# Fitting an antibody to an acidic, loop-rich surface

How can an antibody grip a surface where exposed aromatic rings lie among carboxylates? Covering a ring is usually favorable, but covering a charge strips away water that the binder must replace with polar partners. This was the problem posed by a site, made mostly of loops, on the P/Homo B domain of the transglutaminase-activating metalloprotease from Streptomyces mobaraensis.

Target sequence: TVNTTGGGSVFENTTQVAIPDAGAAVTSPIVVTRSGNGPSALKVDVNITHTYRGDLTIDLVAPNGKTWRLKNSDAWDSAADVSETYTVDASSVSANGTWKLKVQDVYSGDSGTIDKWRLTF

Starting antibody Fv: VH: EVQLVQSGAEVKKPGSSVKVSCKASGGTSSRSLYSWVRQAPGQGLEWMGGIDTTFGEANYAQKFQGRVTITADESTSTAYMELSSLRSEDTAVYYCARMSKGKYGPGPLKISWGQGTLVTVSS VL: NFMLTQPHSVSESPGKTVTISCTRSSGNILRNDIYWYQQRPGSAPTTVIYRFIDRPSGVPDRFSGSIDSSSNSASLTISGLKTEDEADYYCQSYDSSTKSLVFGGGTKLTVL

Co-folded model of the target and the binder:
């Protein structure tokens, strides 16, 4: 699968996941095989198709359950889609294991898909 | 299709406050955002602030922070803007604008403007 | 934060085409949606374009929006100009860093 590409530095998931309108959060996993802790500047690339990106919250979840809020909702932000690079300090968590991108549409009226996302250690 | 009707013109003295209302009628939506935009004589449109009625959260332009309060009452479909410590340069037409989208699936954004409320500040 | 710059005025003859630009001072024009409003003398504004290119119901198809990424601008184009198109035109965007709407300075369109 594509979620183990790069042998140690780049990992991605290109399987689409539907984001239901005003539904429960959905997740997309990346299985990381890498010794040691994450870097202080873990790069997270996210691509989401959505008709109103301001409806979305986005979190990164580490294998041990530690969570970073990457994007808050913003009702004023009417633009479509998310194509963003985020950076988190992952130096306190082990890199090895299943990471998840957690996305929730917190308003009614729009829908989308997680298209792909990528971790770069 | 959504119509916005604002309260009538006001004449105010410096140092006082004014509260302008904006009542929406018609249409249905899953969410509404109200903006307050003013226009001084011969000048352009100036955003003052707005409110997201879903969460009751208001945001204000830095220029007006501390002098403007924006609220909404969903039971009457009415937004309000109150401007305090009025000065002569606050003489303007005050407009409300409302953005909403449909309840079901992707659809057009609906943006409506009120008729405007003239506020004159004179000594 | 950023500003939107429009020409102060434009003029053109009935039946012709005019284009009004809206240039974003910093950050990419594509980052946040552009809306266009028409304000006839003595009247409230009305919306003629939302989200760069979309027309509300009732707005004639001779009004169109476009984007020019190389000049970091959006434009409103009005073809087949009519005398009733004589108005002020404003572009507007959203600055997510300040959670504020940003209006351009406005363009007075004169139809000769």
């Amino acid at each position: 699968t594509v979620n183990t590409t790069g042998g140690g530095s780049v990992f991605e998931n290109t399987t689409q996941v539907a984001i239901p309108d005003a539904g429960a959060a959905v997740t997309s996993p990346i299985v990381v095989t890498r010794s040691g802790n994450g870097p202080s500047a873990l790069k997270v690339d996210v691509n989401i198709t959505h008709t109103y990106r301001g409806d979305l919250t986005i979190d990164l979840v580490a294998p041990n359950g530690k969570t970073w809020r990457l994007k808050n909702s913003d009702a004023w932000d009417s633009a479509a889609d998310v194509s963003e690079t985020y950076t988190v300090d992952a130096s306190s968590v082990s890199a090895n294991g299943t990471w998840k991108l957690k996305v929730q549409d917190v308003y009614s009226g729009d829908s989308g898909t997680i298209d792909k996302w990528r971790l770069t250690f | 299709e959504v119509q916005l009707v604002q309260s009538g013109a006001e004449v105010k003295k410096p140092g006082s406050s004014v509260k302008v209302s904006c009542k929406a009628s018609g249409g249905t939506s899953s969410r509404s955002l109200y903006s307050w935009v003013r226009q001084a004589p011969g000048q352009g449109l100036e955003w003052m602030g707005g409110i997201d009625t879903t969460f009751g959260e208001a945001n204000y332009a830095q220029k007006f922070q501390g002098r403007v309060t924006i609220t909404a009452d969903e039971s009457t479909s009415t937004a309000y803007m109150e401007l305090s410590s009025l000065r002569s340069e606050d003489t303007a037409v005050y407009y409300c604008a409302r953005m909403s989208k449909g309840k079901y699936g992707p659809g057009p954004l609906k943006i409506s403007w009120g008729q405007g409320t003239l506020v004159t500040v004179s000594s | 934060n950023f500003m939107l710059t429009q020409p102060h005025s434009v003029s053109e003859s009935p039946g012709k085409t005019v284009t009004i630009s809206c240039t974003r001072s910093s950050g990419n024009i594509l980052r946040n949606d552009i809306y266009w409003y028409q304000q006839r003398p003595g009247s409230a504004p009305t919306t003629v374009i939302y989200r760069f290119i979309d027309r509300p119901s009732g707005v004639p198809d001779r009004f169109s929006g476009s984007i020019d990424s190389s000049s970091n601008s959006a434009s409103l184009t009005i073809s087949g100009l009519k005398t009733e198109d004589e108005a002020d035109y404003y572009c507007q965007s959203y600055d997510s860093s300040t959670k504020s709407l940003v209006f351009g300075g406005g363009t007075k369109l004169t139809v000769l």

All structures and binding outcomes here were predicted, and none was measured. HC and LC mark the binder's heavy and light chains, and residues without a prefix belong to the target. Numbering is sequential along each chain. Each variant was built on and compared with the reference, the best design up to that point.

## Variant 1

Together, HC F55→Y, HC K101→V and LC Y94→F were predicted to weaken binding greatly. In the starting design, HC K101 in CDR-H3 formed salt bridges with D55 and D110, HC F55 lay against Y107, and LC Y94 hydrogen-bonded to D74. The variant could not be placed reliably, so its contacts were unknown. Losing a positive charge between two carboxylates was one plausible cause.

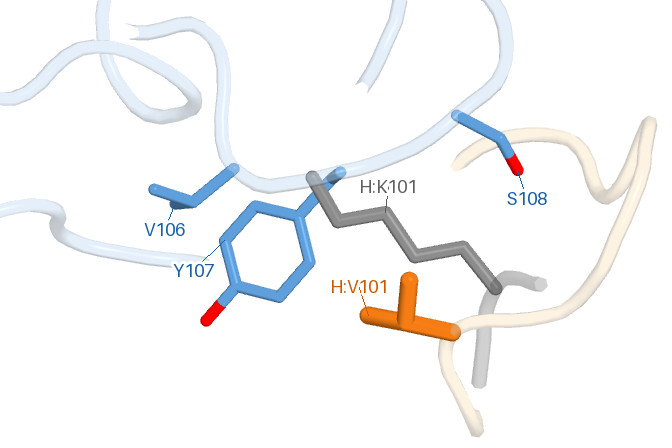
HC K101→V with target V106, Y107 and S108, the old binder overlaid on the new pose; close-ups show old side chains in gray, new ones in orange and target residues in blue. Throughout, dashed lines are the polar contacts of just the one model drawn; only those that persist from model to model count as bonds in the text.

## Variant 2

The variant with HC L33→Q, HC K101→M and LC R51→H showed sharply reduced predicted binding. Methionine still touched Y52 but formed neither salt bridge, and histidine lost the arginine's hydrogen bonds to the T51 and S78 backbone. Glutamine gained a bond to the A75 backbone. Suspicion again fell on the missing lysine charge, although it was not tested alone.

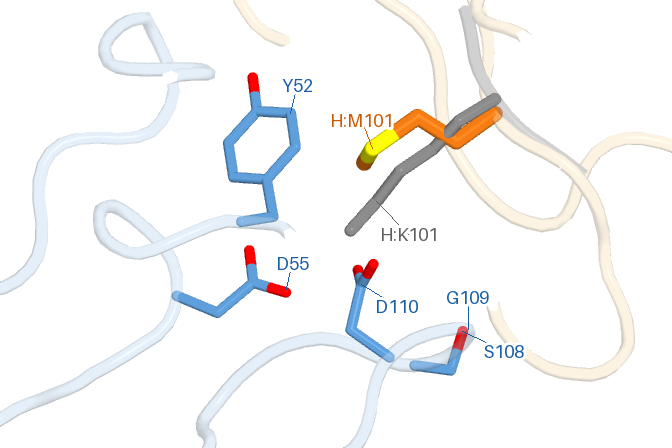
HC K101→M with target Y52, D55, S108, G109 and D110.

## Variant 3

Given HC R31→Y and HC G105→R, the binder was expected to hold the target about as before. In CDR-H1, tyrosine gave up the salt bridge to D55 but hydrogen-bonded to Y52 and the A75 backbone. The new CDR-H3 arginine paired with D21. Gains and losses may have cancelled, and the starting design remained the reference.

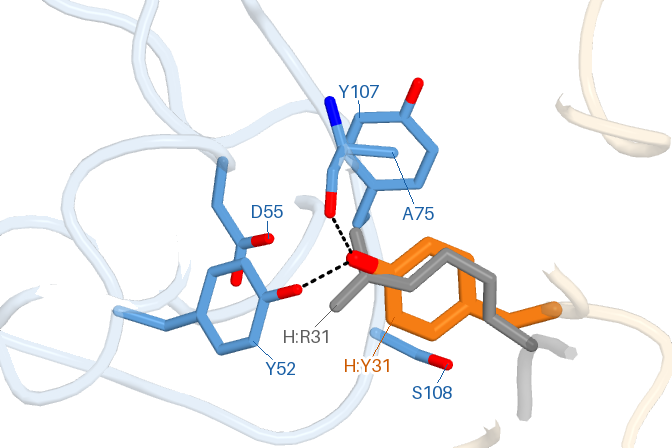
HC R31→Y with target Y52, D55, A75, Y107 and S108.

## Variant 4

Compared with the reference, the binder carrying HC R31→F, HC D52→E and HC P108→G gained predicted affinity. Phenylalanine nestled against Y52, A75 and Y107 without the arginine's polar bonds, while glutamate stayed on A75 but lost the hydrogen bond to Y107. Next to the new glycine, the HC G107 backbone bonded to D110, and HC K101 gained a bond to the S108 backbone.

A nonpolar ring may have suited the two tyrosines, and glycine may have let CDR-H3 settle closer. All three mutations entered the new reference, their separate contributions unresolved.

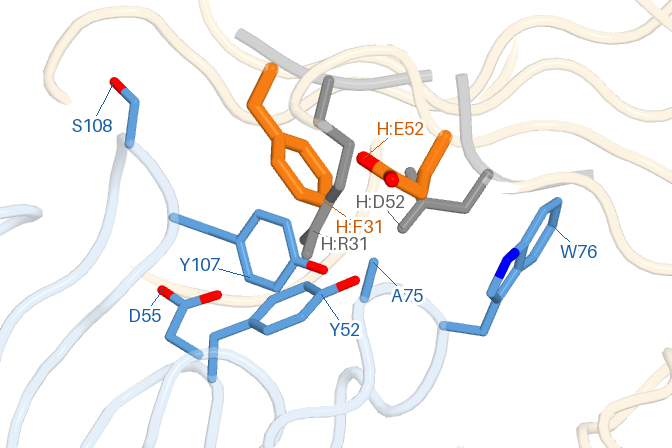
HC R31→F and HC D52→E with target Y52, D55, A75, W76, Y107 and S108.

## Variant 5

With HC N59→Y and HC P106→Y in place, modelled binding was worse than the reference's. HC Y59 gained packing against W76, but HC Y106 only grazed T51, where proline had rested. The hydrogen bonds from HC K101 to S108 and HC G107 to D110 disappeared, suggesting that the rigid proline had helped shape CDR-H3.

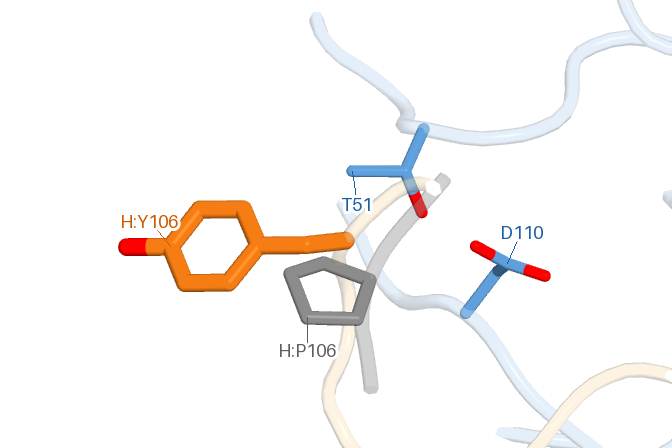
HC P106→Y with target T51 and D110.

## Variant 6

HC E52→D, LC R31→S and LC L101→V amounted to a neutral change in predicted binding. Aspartate recovered the hydrogen bond to Y107, and valine still met W76. Serine lost the salt bridge to E84 but also removed a positive charge near R53, perhaps an even trade. The mutations were not kept.

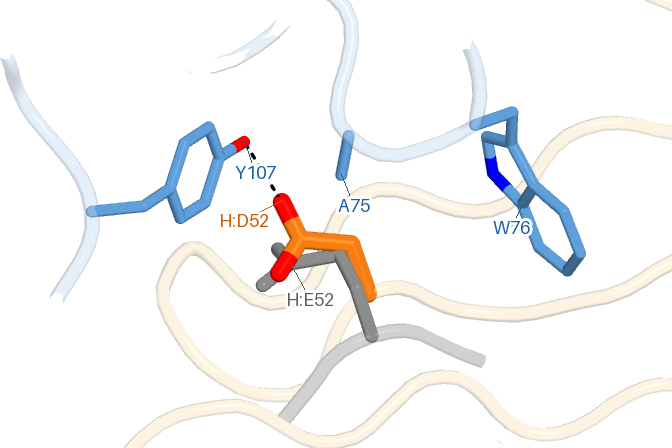
HC E52→D with target A75, W76 and Y107.

## Variant 7

The combination of HC L33→V, HC K101→R and LC R31→S was computed to weaken binding. Arginine preserved the bridges to D55 and D110, but the pose shifted, valine lost touch with A75, and serine held neither R53 nor E84. Conserving the CDR-H3 charge apparently did not suffice to preserve the fit.

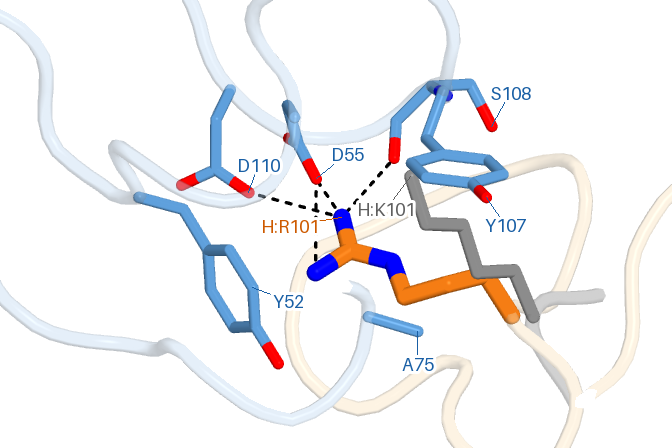
HC K101→R with target Y52, D55, A75, Y107, S108 and D110, the old binder overlaid on the new pose.

## Variant 8

The HC F31→K variant showed reduced predicted binding. Lysine touched the same residues as phenylalanine and added a salt bridge to D55 and hydrogen bonds to Y52 and the A75 backbone. Elsewhere, LC Y35 lost its bond to S78. The new polar contacts may not have repaid the cost of dehydrating a charge and immobilizing a flexible chain, especially as HC K101 already paired with D55.

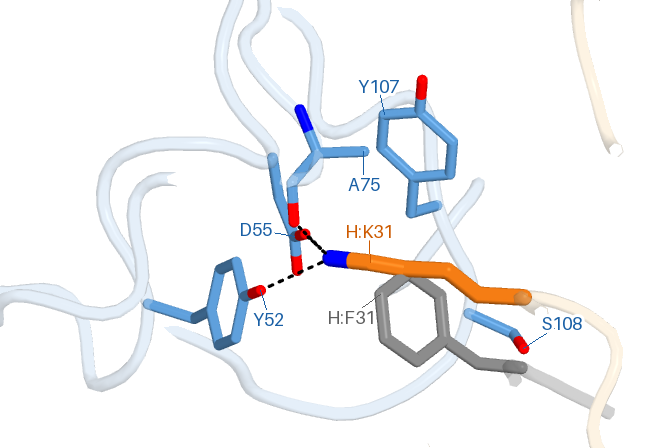
HC F31→K with target Y52, D55, A75, Y107 and S108.

## Variant 9

Once HC P106→Y, LC Y35→T and LC S96→I were introduced, the binder was expected to bind more loosely. Isoleucine reached D77, but the proline's contact with T51 vanished, and the short threonine did not replace the tyrosine's hydrogen bond to S78. As in variant 5, tyrosine at HC 106 came with loss of the bond between HC G107 and D110.

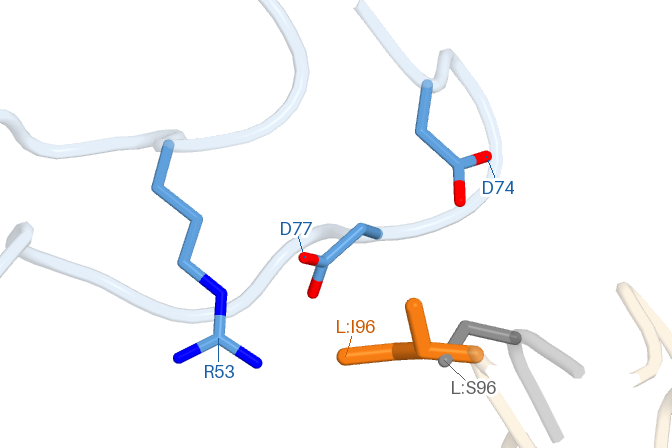
LC S96→I with target R53, D74 and D77.

## Variant 10

Relative to the reference, HC L33→V alone lowered predicted affinity. Valine touched A75 and W76 just as leucine had, but HC S30, HC P106 and HC G107 lost contacts with S108, T51 and D110, respectively. A shorter side chain, branched next to the backbone, may have changed how the heavy-chain loops sat on the target.

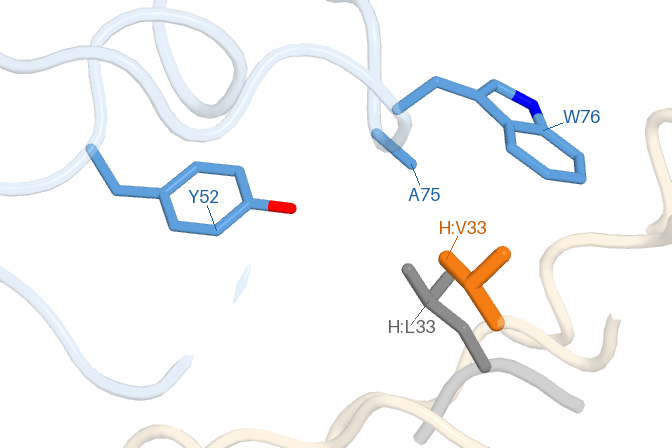
HC L33→V with target Y52, A75 and W76.

## Variant 11

With LC N32→D, the binder was predicted to engage the target about as well as the reference did. The CDR-L1 asparagine had only brushed R53 and D77. Aspartate formed a salt bridge with the former but sat near the latter's negative charge, so attraction and repulsion probably offset each other.

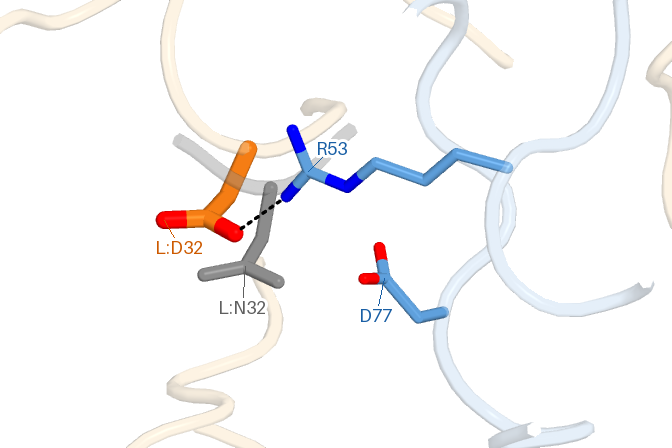
LC N32→D with target R53 and D77.

## Variant 12

For HC L33→E with LC Y94→V, the computed result was neutral. Both new residues still met W76, but glutamate lost A75, and valine lost the tyrosine's contacts with D74 and D77. The pose shifted and brought HC F31 onto W76. That rearrangement may have compensated, so these residues might not be tolerated in the original pose.

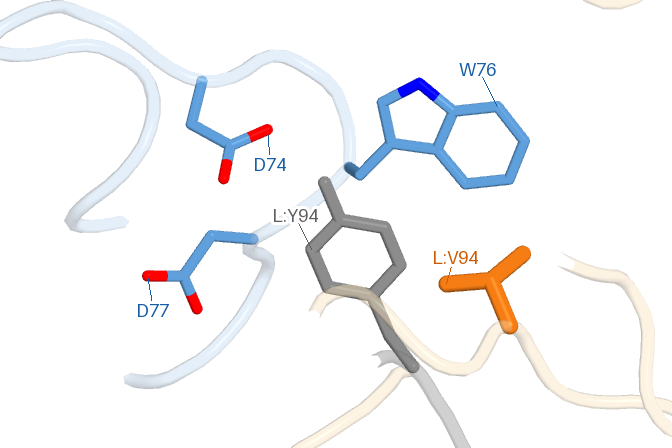
LC Y94→V with target D74, W76 and D77.

## Variant 13

LC D33→H was predicted to leave binding essentially unchanged. Histidine kept the hydrogen bond to S78 and leaned on that residue instead of A79, while LC Y35 lost its own bond to S78. Hydrogen bonding seemed to matter more than negative charge at this CDR-L1 position.

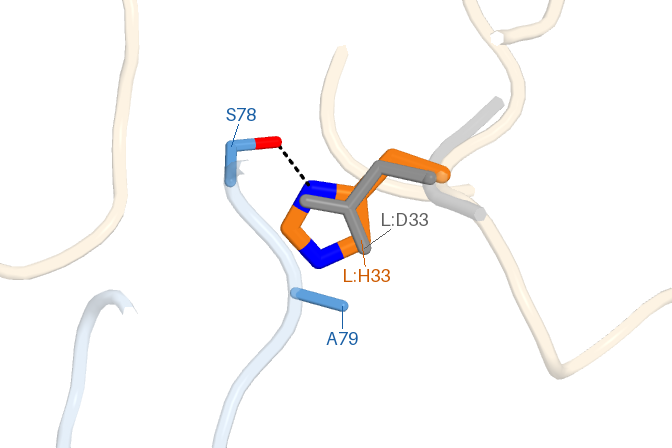
LC D33→H with target S78 and A79.

## Variant 14

The variant combining HC F31→Y, HC T54→V and LC L101→I showed weaker modelled binding. Valine and isoleucine maintained the contacts with Y107 and W76, respectively. Tyrosine kept Y107 but lost Y52 and A75. Its hydroxyl may have displaced the ring in this setting, although tyrosine had reached both residues in variant 3 and the other mutations could have contributed.

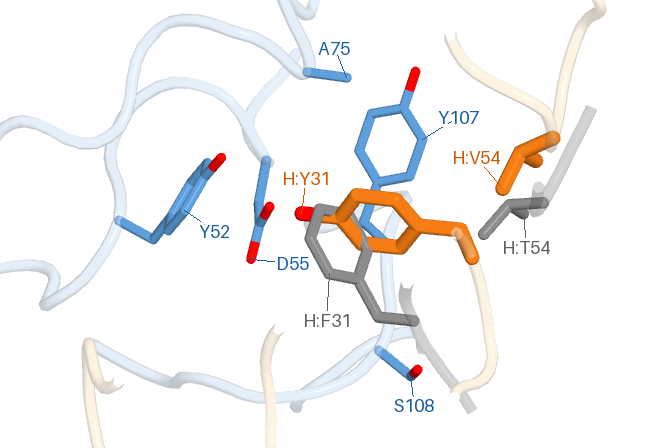
HC F31→Y and HC T54→V with target Y52, D55, A75, Y107 and S108.

## Variant 15

Against the reference, the binder with HC L33→I and HC Y34→M lost predicted affinity. Isoleucine still touched A75 and W76, methionine lost the tyrosine's faint contact with W76, and HC F31 came away from Y52. Isoleucine branches near the backbone as valine does, so the result echoed variant 10, though the methionine may have shared responsibility.

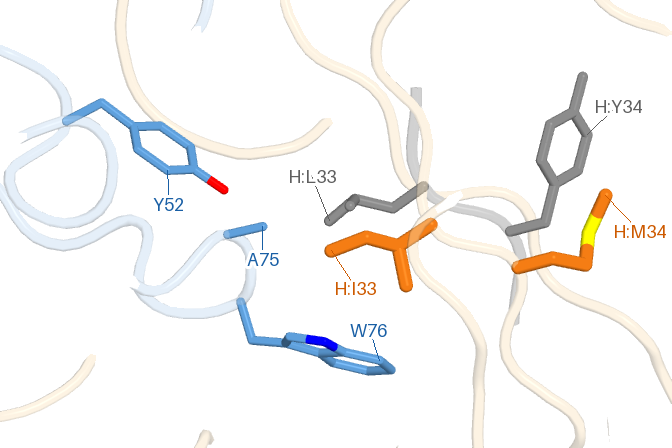
HC L33→I and HC Y34→M with target Y52, A75 and W76.

## Variant 16

After HC E52→D, HC K101→R and HC G102→L, the binder was expected to bind much as before. Aspartate regained the hydrogen bond to Y107, and leucine scarcely reached G109. Arginine dropped the lysine's bonds to the S108 and G109 backbone but retained both salt bridges, consistent with charge being the main requirement there. Variant 4 remained the reference.

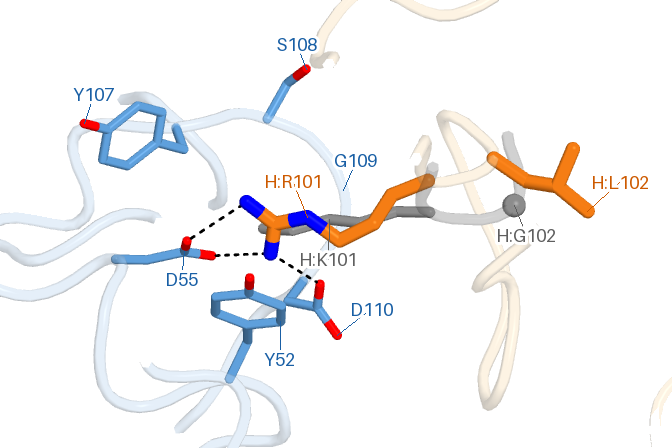
HC K101→R and HC G102→L with target Y52, D55, Y107, S108, G109 and D110.

## Variant 17

With HC A58→T and LC S96→R in place, predicted binding was slightly better than the reference's. HC 58 made no lasting target contact before or after. In CDR-L3, serine had only skimmed D74, whereas arginine formed salt bridges with D77 and E84. It was the likelier contributor, perhaps tempered by repulsion from nearby R53. Both mutations were carried forward.

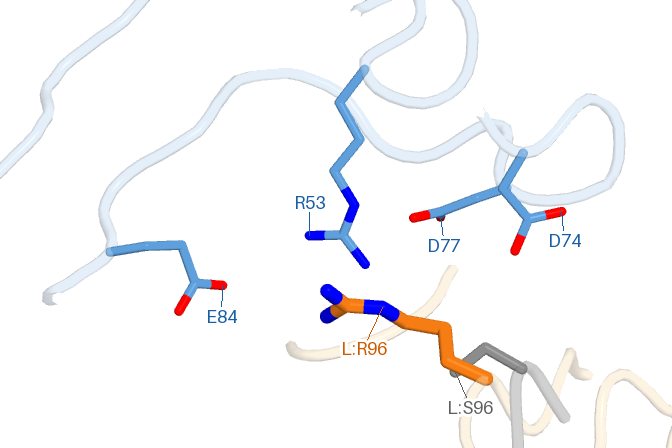
LC S96→R with target R53, D74, D77 and E84.

## Variant 18

LC D54→N was a slight predicted improvement and was kept. Neither residue at this CDR-L2 position touched the target consistently, and LC D33 lost its packing against A79, so the contacts did not explain the gain. Removing a negative charge might have eased long-range repulsion from the acidic site.

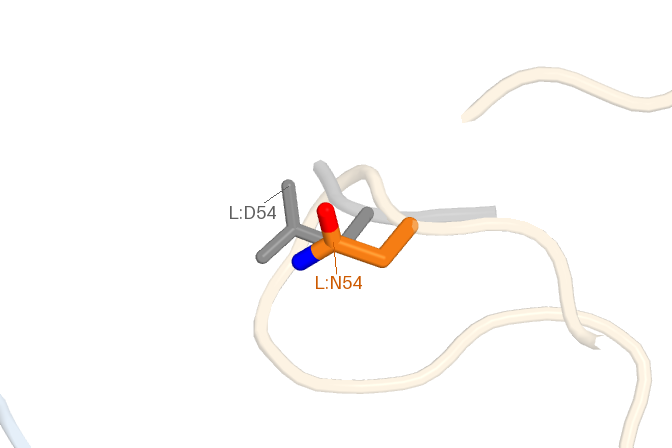
LC D54→N, with no target residue close enough to be drawn.

## What the target asked of a binder

Variant 18 was the best design overall, with a confidently modelled interface and far better predicted binding than the start. It carried HC R31→F, HC D52→E, HC A58→T, HC P108→G, LC D54→N and LC S96→R.

Final sequence: VH: EVQLVQSGAEVKKPGSSVKVSCKASGGTSSFSLYSWVRQAPGQGLEWMGGIETTFGETNYAQKFQGRVTITADESTSTAYMELSSLRSEDTAVYYCARMSKGKYGPGGLKISWGQGTLVTVSS VL: NFMLTQPHSVSESPGKTVTISCTRSSGNILRNDIYWYQQRPGSAPTTVIYRFINRPSGVPDRFSGSIDSSSNSASLTISGLKTEDEADYYCQSYDRSTKSLVFGGGTKLTVL

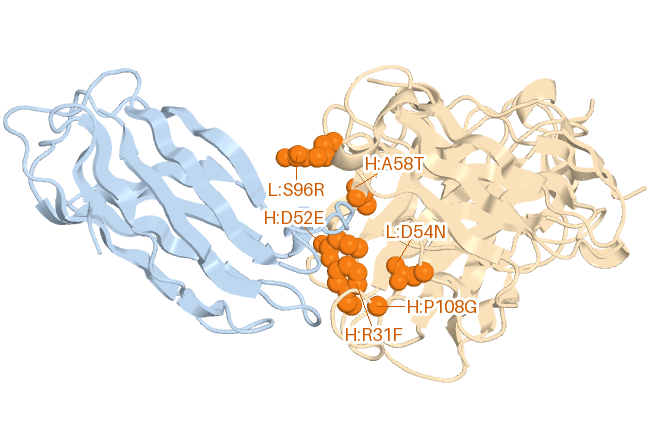
The final complex, with the target in pale blue, the binder in pale orange and side chains that differ from the start as orange spheres.

On the heavy chain, the predictions favored a positive charge at HC 101 to pair with D55 and D110, with lysine also bonding to the target backbone. Nearby they favored nonpolar side chains of particular shapes: phenylalanine at HC 31 against A75 and Y107, and leucine at HC 33 against A75 and W76. The best designs had proline at HC 106 and glycine at HC 108, although neither position was tested alone.

On the light chain, they favored polar partners for the loop around W76. LC D33, LC Y35 and LC R51 hydrogen-bonded to S78, LC Y94 bonded to D74 while covering W76, and LC R96 paired with D77 and E84.

The predictions argued against lysine at HC 31 and valine at HC 33 and, from combined mutations only, against an uncharged HC 101, isoleucine at HC 33 and tyrosine at HC 106. An extra salt bridge did not reliably help. Positive charge was favored where it could bridge two carboxylates, and well-fitted nonpolar side chains where the binder met the patch formed by A75, W76 and Y107.